Tuning a minibinder against a flavin oxidoreductase

The target is a flavin oxidoreductase from Actinomycetes, or possibly one domain of it. Its binding site spans helices, strands and loops, and mixes arginines and aromatic rings with serines, threonines and small hydrophobic residues.

Target sequence: MTTAPHPSEPDRDVAHPAEAASLDGALDRESFGALFRRHPAGVAVVTLLDDGVPVGFTATSVISVSAQPAVLAFSINDTSSSWPAVSRAESVTINLLAADQRQVSTVFATSGVDRFAQADWQQLPTGEPVLRGTSGWISGHVLQRVPAGGSHLVLVAADRAQVFDAEPLVYRNRAYHQLIEYEI

Starting minibinder, 94 residues: MRLKRKGNEIEFRLSDGMILIVYLDEGEQPPYDASVNVTIEYSDGSKKTYFIEIDDEEYDELKESLDDDEAFVEKVMELLEEAEEDDDYVVIEQ

Predicted starting complex, target first:
């Protein structure tokens, strides 16, 4: 009777979870997108400086990874116009948009416009752009950029944060929402 | 009409002196769809940019038409008209 390999055992005939896995047989793009379009997402804008120039883009992939040490992540498509800047960045700010910031979300998702001319923003003492009127923001330094399909997962050690009273902006199914507390 | 291309940006000069600039954007990640951004530059130098979300099939059809400028522009203008009729677009003025 054979048993599954034990991680502390020297017998390594079976591939370990840390090794790269195949993408063969993965779910097709349309099915994957259809599912995740229904999954509600908080809306954020990632902002950074690239050689003194402010860069920012709308993201719905921001996740909390660890509370201590404080680590967050977000993903960015390799074809994004912002990816070159993110690939070089030492630090970023994650701006959690407020419910009344739908236009900010769209501006930072739109190519061919001067996004920062359309936005109300300031700089941190360390230089990173920060959007005003948000529900909060976190700034931090990049730990790692992990290739993942046609994207990168960017891990960030959080260095500073501010929380404000504004309610968050939510995106689902091609529409923006605000939260309504479940009736008690 | 006169057209220029720079990657995913296609510039189209209208007969009245306006310039149409079209960007195809595959989209960052779900839940966001792909988009087409249409910038109209008016003769006075002012600009309007339309942000139009499109589904994957529409994106693929637009991308396949990139080698036929007249067909591409025609499809983009149809999307713009539909978006304006449905009031389902964003205008950014500069």
């Amino acid at each position: 009777m054979t048993t599954a390999p034990h991680p502390s055992e020297p017998d390594r005939d079976v591939a370990h979870p840390a090794e790269a896995a195949s993408l063969d047989g993965a779910l097709d793009r349309e099915s994957f997108g259809a599912l995740f379009r229904r999954h509600p997402a908080g809306v954020a804008v990632v902002t950074l400086l690239d050689d003194g120039v402010p860069v920012g883009f709308t993201a719905t992939s921001v996740i909390s990874v660890s509370a201590q040490p404080a680590v967050l992540a977000f993903s960015i498509n390799d074809t994004s116009s912002s990816w070159p800047a993110v690939s070089r960045a030492e630090s970023v700010t994650i701006n959690l948009l407020a419910a009344d910031q739908r236009q900010v979300s769209t501006v930072f998702a739109t190519s061919g416009v001067d996004r920062f001319a359309q936005a109300d923003w300031q700089q941190l003492p360390t230089g990173e752009p920060v959007l005003r009127g948000t529900s909060g923001w976190i700034s931090g330094h990049v730990l790692q950029r992990v290739p993942a399909g046609g994207s990168h997962l960017v891990l960030v050690a959080a260095d500073r944060a501010q929380v404000f009273d504004a309610e968050p902006l939510v995106y689902r199914n091609r529409a923006y929402h605000q939260l309504i507390e479940y009736e008690i | 009409m006169r057209l220029k291309r720079k990657g995913n940006e296609i510039e189209f000069r209208l007969s009245d002196g306006m310039i149409l600039i079209v960007y195809l954007d595959e989209g960052e990640q779900p839940p966001y769809d792909a988009s087409v951004n249409v910038t109209i530059e008016y003769s006075d130098g002012s600009k309007k940019t339309y942000f139009i979300e499109i589904d994957d099939e529409e994106y693929d059809e637009l991308k396949e038409s990139l080698d036929d400028d007249e067909a591409f522009v025609e499809k983009v203008m149809e999307l713009l008209e539909e978006a304006e009729e449905d009031d389902d677009y964003v205008v950014i003025e500069q």

All structures and binding effects described here are computed, not measured. Each variant adds two mutations to the best design so far, so its outcome belongs to the pair.

The first variant combines F51Q and Q94R, both in strands. Binder Phe51 rests against target Thr106, Ala109 and Thr110, and binder Gln94 against target Val113. Predicted binding deteriorates sharply versus the starting design. No reliable pose emerges, but a flexible amide may be a poor substitute for a ring covering those small side chains.

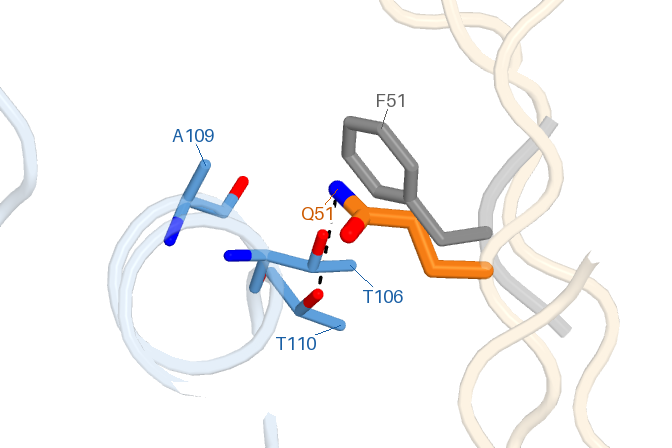
F51Q, with the old side chain in gray, the new one in orange, and target Thr106, Ala109 and Thr110 in blue. Here and below, any dashes link polar atoms that lie close in one sampled model; the text goes by what most predictions agree on, which may be fewer bonds.

D56E lengthens a helix aspartate that forms a salt bridge with target Arg29, while Q94F replaces the glutamine beside target Val113. Placed in the starting design, they shift predicted binding very unfavorably. Without a dependable pose the cause is unclear, although this variant and the previous one both remove binder Gln94.

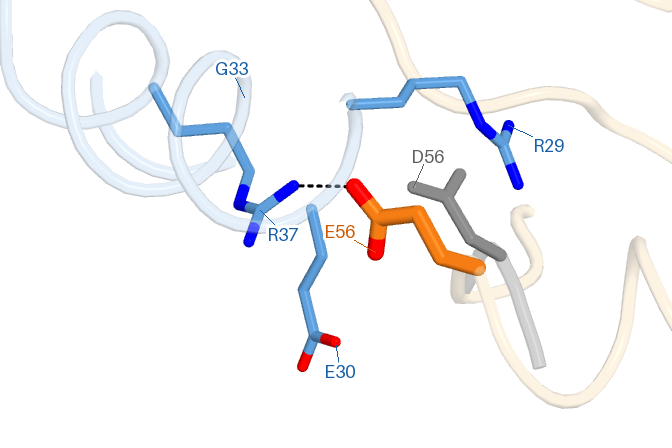
D56E near target Arg29, Glu30, Gly33 and Arg37.

Y23S removes a strand tyrosine lying on target Ser111 and Gly112, and E26S replaces a glutamate that grazes target Arg29. Carrying both, the binder is predicted to bind worse than the start. Its placement is uncertain, but serine is plausibly too small to cover that target loop as the ring does.

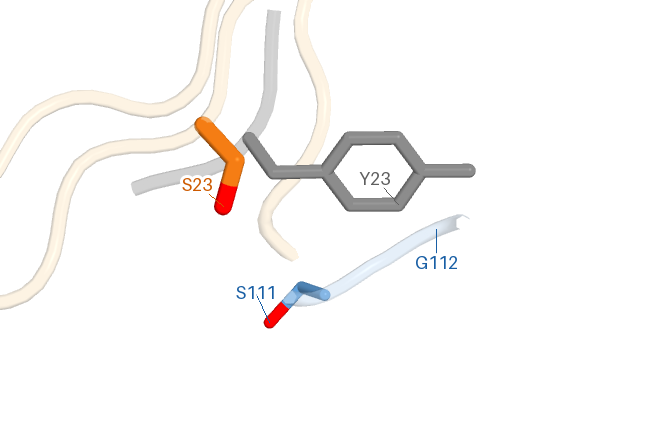
Y23S beside target Ser111 and Gly112.

P31Y changes a loop proline nestled among target Arg37, Ala41, Thr60 and Tyr171, and D60E changes a helix residue with no lasting contact. Binding is expected to stay about level, and the starting design is retained. Binder Tyr31 leans on target Tyr171 and hydrogen bonds to Tyr176, while binder Gln94 gains a bond to the backbone of target Asp114. These contacts may simply offset the lost packing.

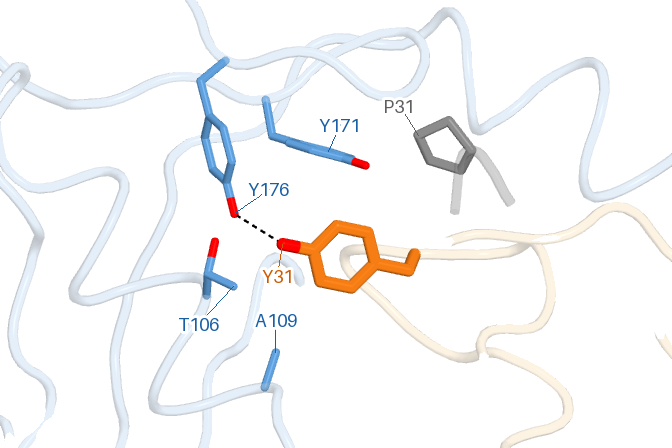
P31Y near target Thr106, Ala109, Tyr171 and Tyr176, with the old binder laid onto the new pose.

Next come D25M and D33W. Binder Asp25 only brushes target Ala109 and Ser111, whereas binder Asp33 forms salt bridges from its loop to target Arg37 and Arg174. The prediction places this variant below the start. No pose is trustworthy, but losing a negative charge between two arginines is a likely cost.

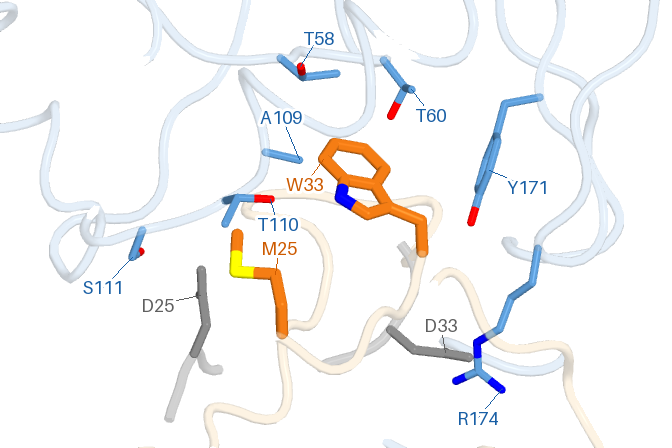
D33W and D25M, with target residues including Ala109, Ser111, Tyr171 and Arg174.

D33Q neutralizes the same aspartate, and F51L removes the ring over target Thr106, Ala109 and Thr110. The pair is predicted to reduce affinity relative to the start. Again the complex is not confidently modelled. Glutamine keeps polarity and leucine keeps hydrophobicity, so the missing property may be the charge, the flat ring, or both.

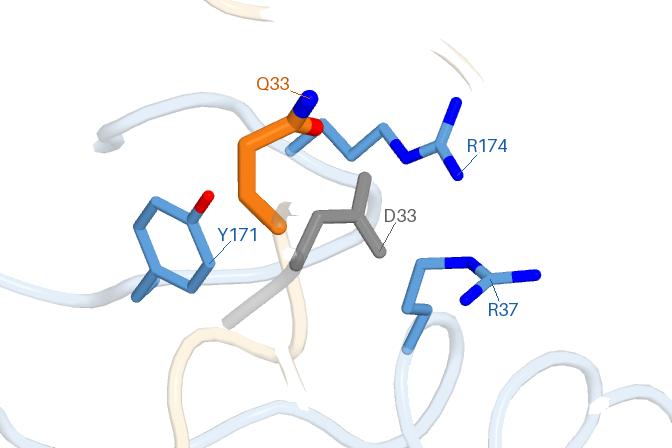
D33Q beside target Arg37, Tyr171 and Arg174.

P31G removes the proline that touches target Arg37, Ala41, Thr60 and Tyr171, while V90T alters a loop valine on target Thr106. Predicted binding holds roughly steady, and neither mutation is kept. Binder Gly31 scarcely reaches target Arg37, binder Thr90 preserves the valine's contact, and binder Gln94 again bonds to the backbone of target Asp114. Since both tyrosine and glycine are tolerated, the proline's packing seems dispensable.

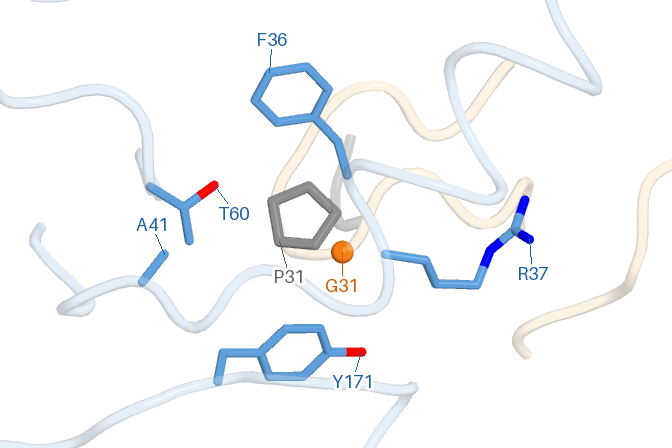
P31G among target Phe36, Arg37, Ala41, Thr60 and Tyr171.

Y32I replaces a loop tyrosine that contacts target Thr58, Thr60 and Tyr171 and hydrogen bonds to Ser105. F51H changes the ring over target Thr106, Ala109 and Thr110. Together they shift predicted binding favorably, and this becomes the best design so far. Binder Ile32 sits against target Thr58, Ala59 and Thr60. Binder His51 still covers target Thr106 and Ala109 and now hydrogen bonds to Thr110, suggesting that a polar ring suits a patch bearing both methyl and hydroxyl groups. New hydrogen bonds also link binder Asp25 to target Ser111, and binder Gly27 and Glu28 to target Asn77.

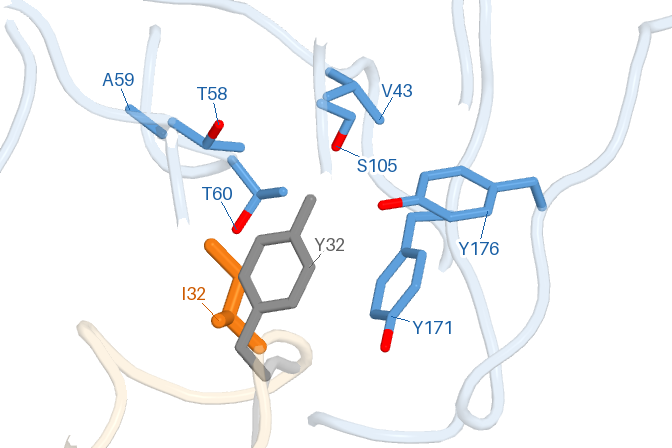
Y32I, with target residues including Thr58, Ala59, Thr60, Ser105 and Tyr171.

On this background, D25E and Q29I change residues that hydrogen bond to target Ser111 and Ser75, respectively. The resulting binder is predicted to bind worse than the best design so far. Binder Glu25 reaches the hydroxyl of target Ser111 but not its backbone, binder Ile29 makes only glancing contact, and the bonds from binder Gly27 and Glu28 to target Asn77 disappear. A frayed polar network probably accounts for the decline.

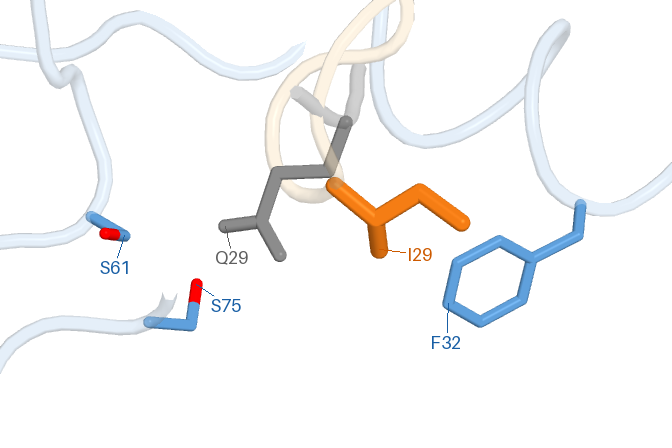
Q29I near target Phe32, Ser61 and Ser75.

H51V removes the histidine bonded to target Thr110, and D60W removes an aspartate that now pairs with target Arg29. Binding is expected to decrease relative to the best design so far. Binder Val51 touches target Thr106 and Thr110 but loses Ala109 and the hydrogen bond, while binder Trp60 finds no stable partner. Either loss could matter, and the result again fits a preference for a ring at binder position 51.

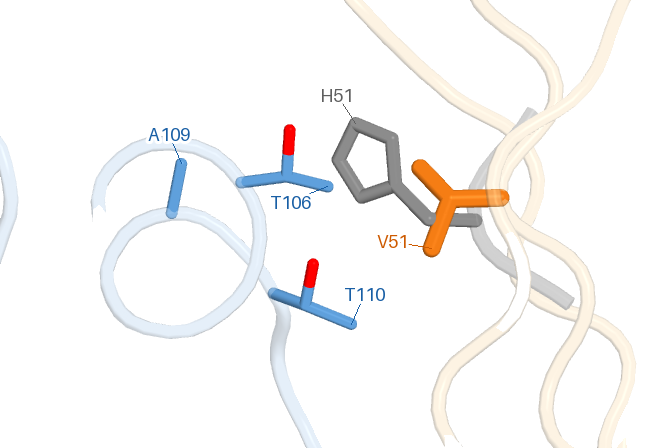
H51V against target Thr106, Ala109 and Thr110.

E28I replaces a loop glutamate that touches target Ile76 and hydrogen bonds to Asn77 and Ser80. A34E changes a strand alanine with no persistent contact. The prediction puts the variant far above the best design so far, and both mutations are carried forward. The pose shifts, with binder Ile28 settling on target Thr58, Thr60 and Tyr171 and binder Glu34 forming a salt bridge with target Arg29. Binder Glu26 gains hydrogen bonds to target Ser81 and Ser111 as binder Asp25 and Gly27 lose theirs. Nonpolar packing and a new charge pair plausibly outweigh the bonds given up.

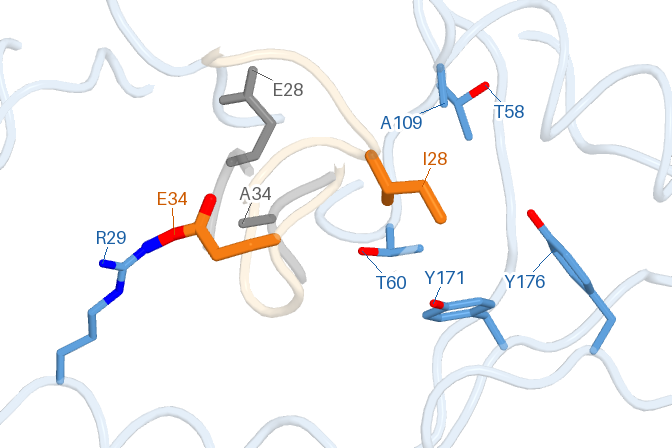
E28I and A34E near target Arg29, Thr58, Thr60 and Tyr171, with the old binder laid onto the new pose.

I28R puts a charge in place of the isoleucine on target Thr58, Thr60 and Tyr171, and V91F enlarges a strand residue with no regular target contact. The pair is computed to lower affinity relative to the best design so far. Binder Arg28 merely skims target Ala109. Binder Phe91 reaches target Val113 and Gln118, but its neighbor Ile92 loses contact with target Val107, Thr110 and Val113. The variant appears to surrender more hydrophobic packing than it gains.

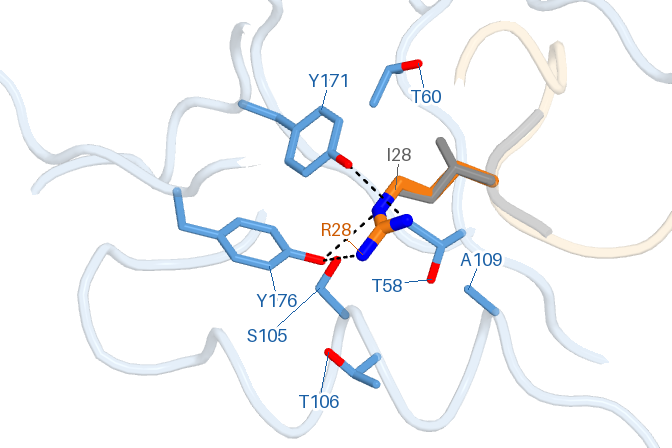
I28R, with target residues including Thr58, Thr60, Ala109 and Tyr171.

E26K reverses the charge of a glutamate that bonds to target Ser81 and Ser111 and pairs with Arg115. I54V trims a loop residue whose backbone hydrogen bonds to target Arg174. Predicted binding deteriorates versus the best design so far. Both new residues make only faint contact, and binder Asn37 loses its bond to the backbone of target Ser111. Lysine cannot replace an acid opposite arginine, which probably contributes.

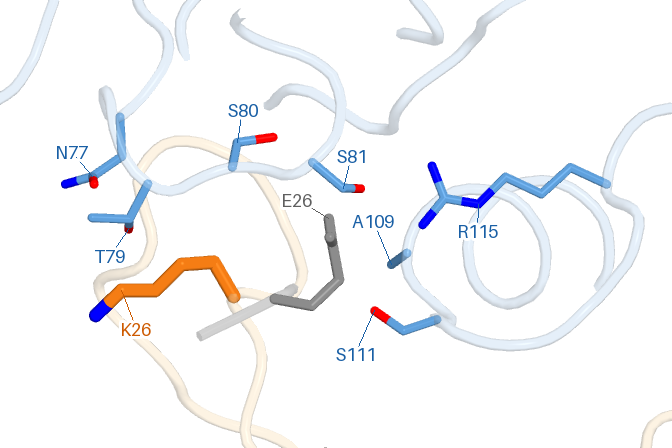
E26K, with target residues including Asn77, Ser81, Ser111 and Arg115.

Q29N and P30N alter adjacent loop residues. Binder Gln29 touches target Phe57 and Ile76 and bonds to the backbones of Thr58, Thr60 and Asn77, while binder Pro30 rests on target Ser61. Placed in the best design so far, the mutations shift predicted binding favorably and are kept. Binder Asn29 hydrogen bonds to target Thr60 and lies against Tyr171, and binder Asn30 bonds to the backbone of target Thr58. Binder Ile28 gains target Thr106, while binder Glu26 trades its serine bonds for contact with target Asn77. Short amides may fit the loop better to this threonine-rich surface, though so much rearranges that the contacts give no single explanation.

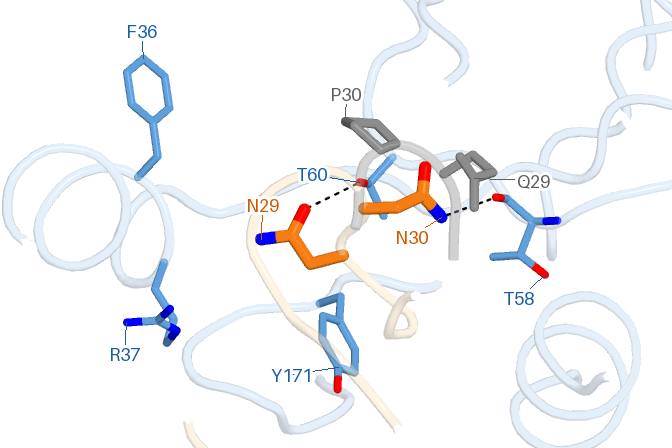
Q29N and P30N near target Thr58, Thr60 and Tyr171, with the old binder laid onto the new pose.

I28V shortens the isoleucine now lodged against target Thr106, Tyr171 and Tyr176, and D33H replaces the aspartate bridging target Arg37 and Arg174. With both, the binder is predicted to bind far worse than the best design so far. Binder Val28 contacts only target Thr58, binder His33 hardly meets target Arg174, and binder Asn30 and Ile32 also lose contacts. The likely cause is that a hydrophobic anchor and a charged one weaken together.

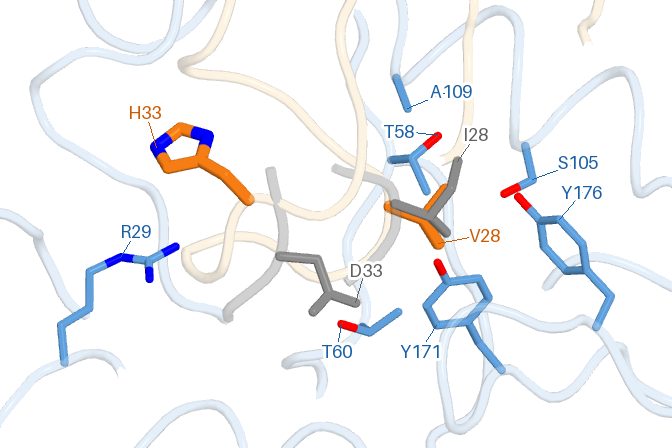
I28V and D33H, with target residues including Arg29, Thr58, Tyr171 and Tyr176.

The best design overall carries E28I, Q29N, P30N, Y32I, A34E and F51H. It has a confidently modelled interface and is predicted to bind far better than the start.

Final sequence: MRLKRKGNEIEFRLSDGMILIVYLDEGINNPIDESVNVTIEYSDGSKKTYHIEIDDEEYDELKESLDDDEAFVEKVMELLEEAEEDDDYVVIEQ

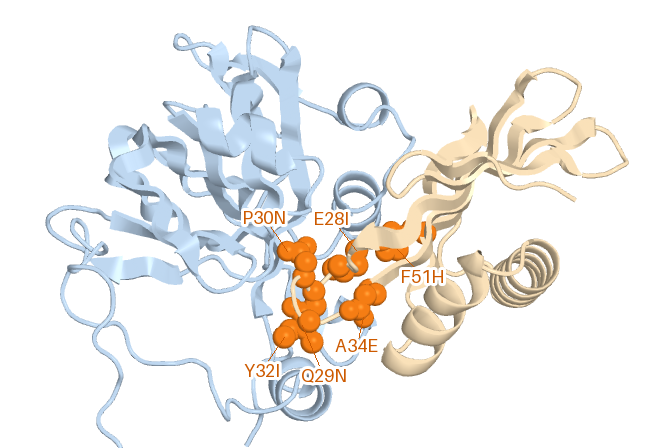
The final complex, with the target in pale blue, the binder in pale orange, and side chains that differ from the start as orange spheres.

The predictions favor a binder whose loop combines hydrophobic packing with short polar side chains. Binder Ile28 meets target Thr106, Tyr171 and Tyr176, and binder Ile32 ends up on the target helix at Phe32, Gly33, Phe36 and Arg37. Between them, binder Asn29 and Asn30 hydrogen bond to target Thr60 and Thr58. Acids are favored opposite the arginines, with binder Asp33 and Asp56 facing target Arg37 and Arg174, and binder Glu34 and Asp60 facing target Arg29. Along the target stretch from Thr106 to Val113, the binder supplies rings at positions 23 and 51, hydrogen bonds from Asp25 and Asn37, and nonpolar contact from Ile92.

Binder position 31 appears tolerant. With the caution that every mutation is judged alongside another, the predictions disfavor neutralizing binder Asp33, shortening or charging Ile28, removing either ring, replacing Asp25 or Gln94, and making position 26 positive.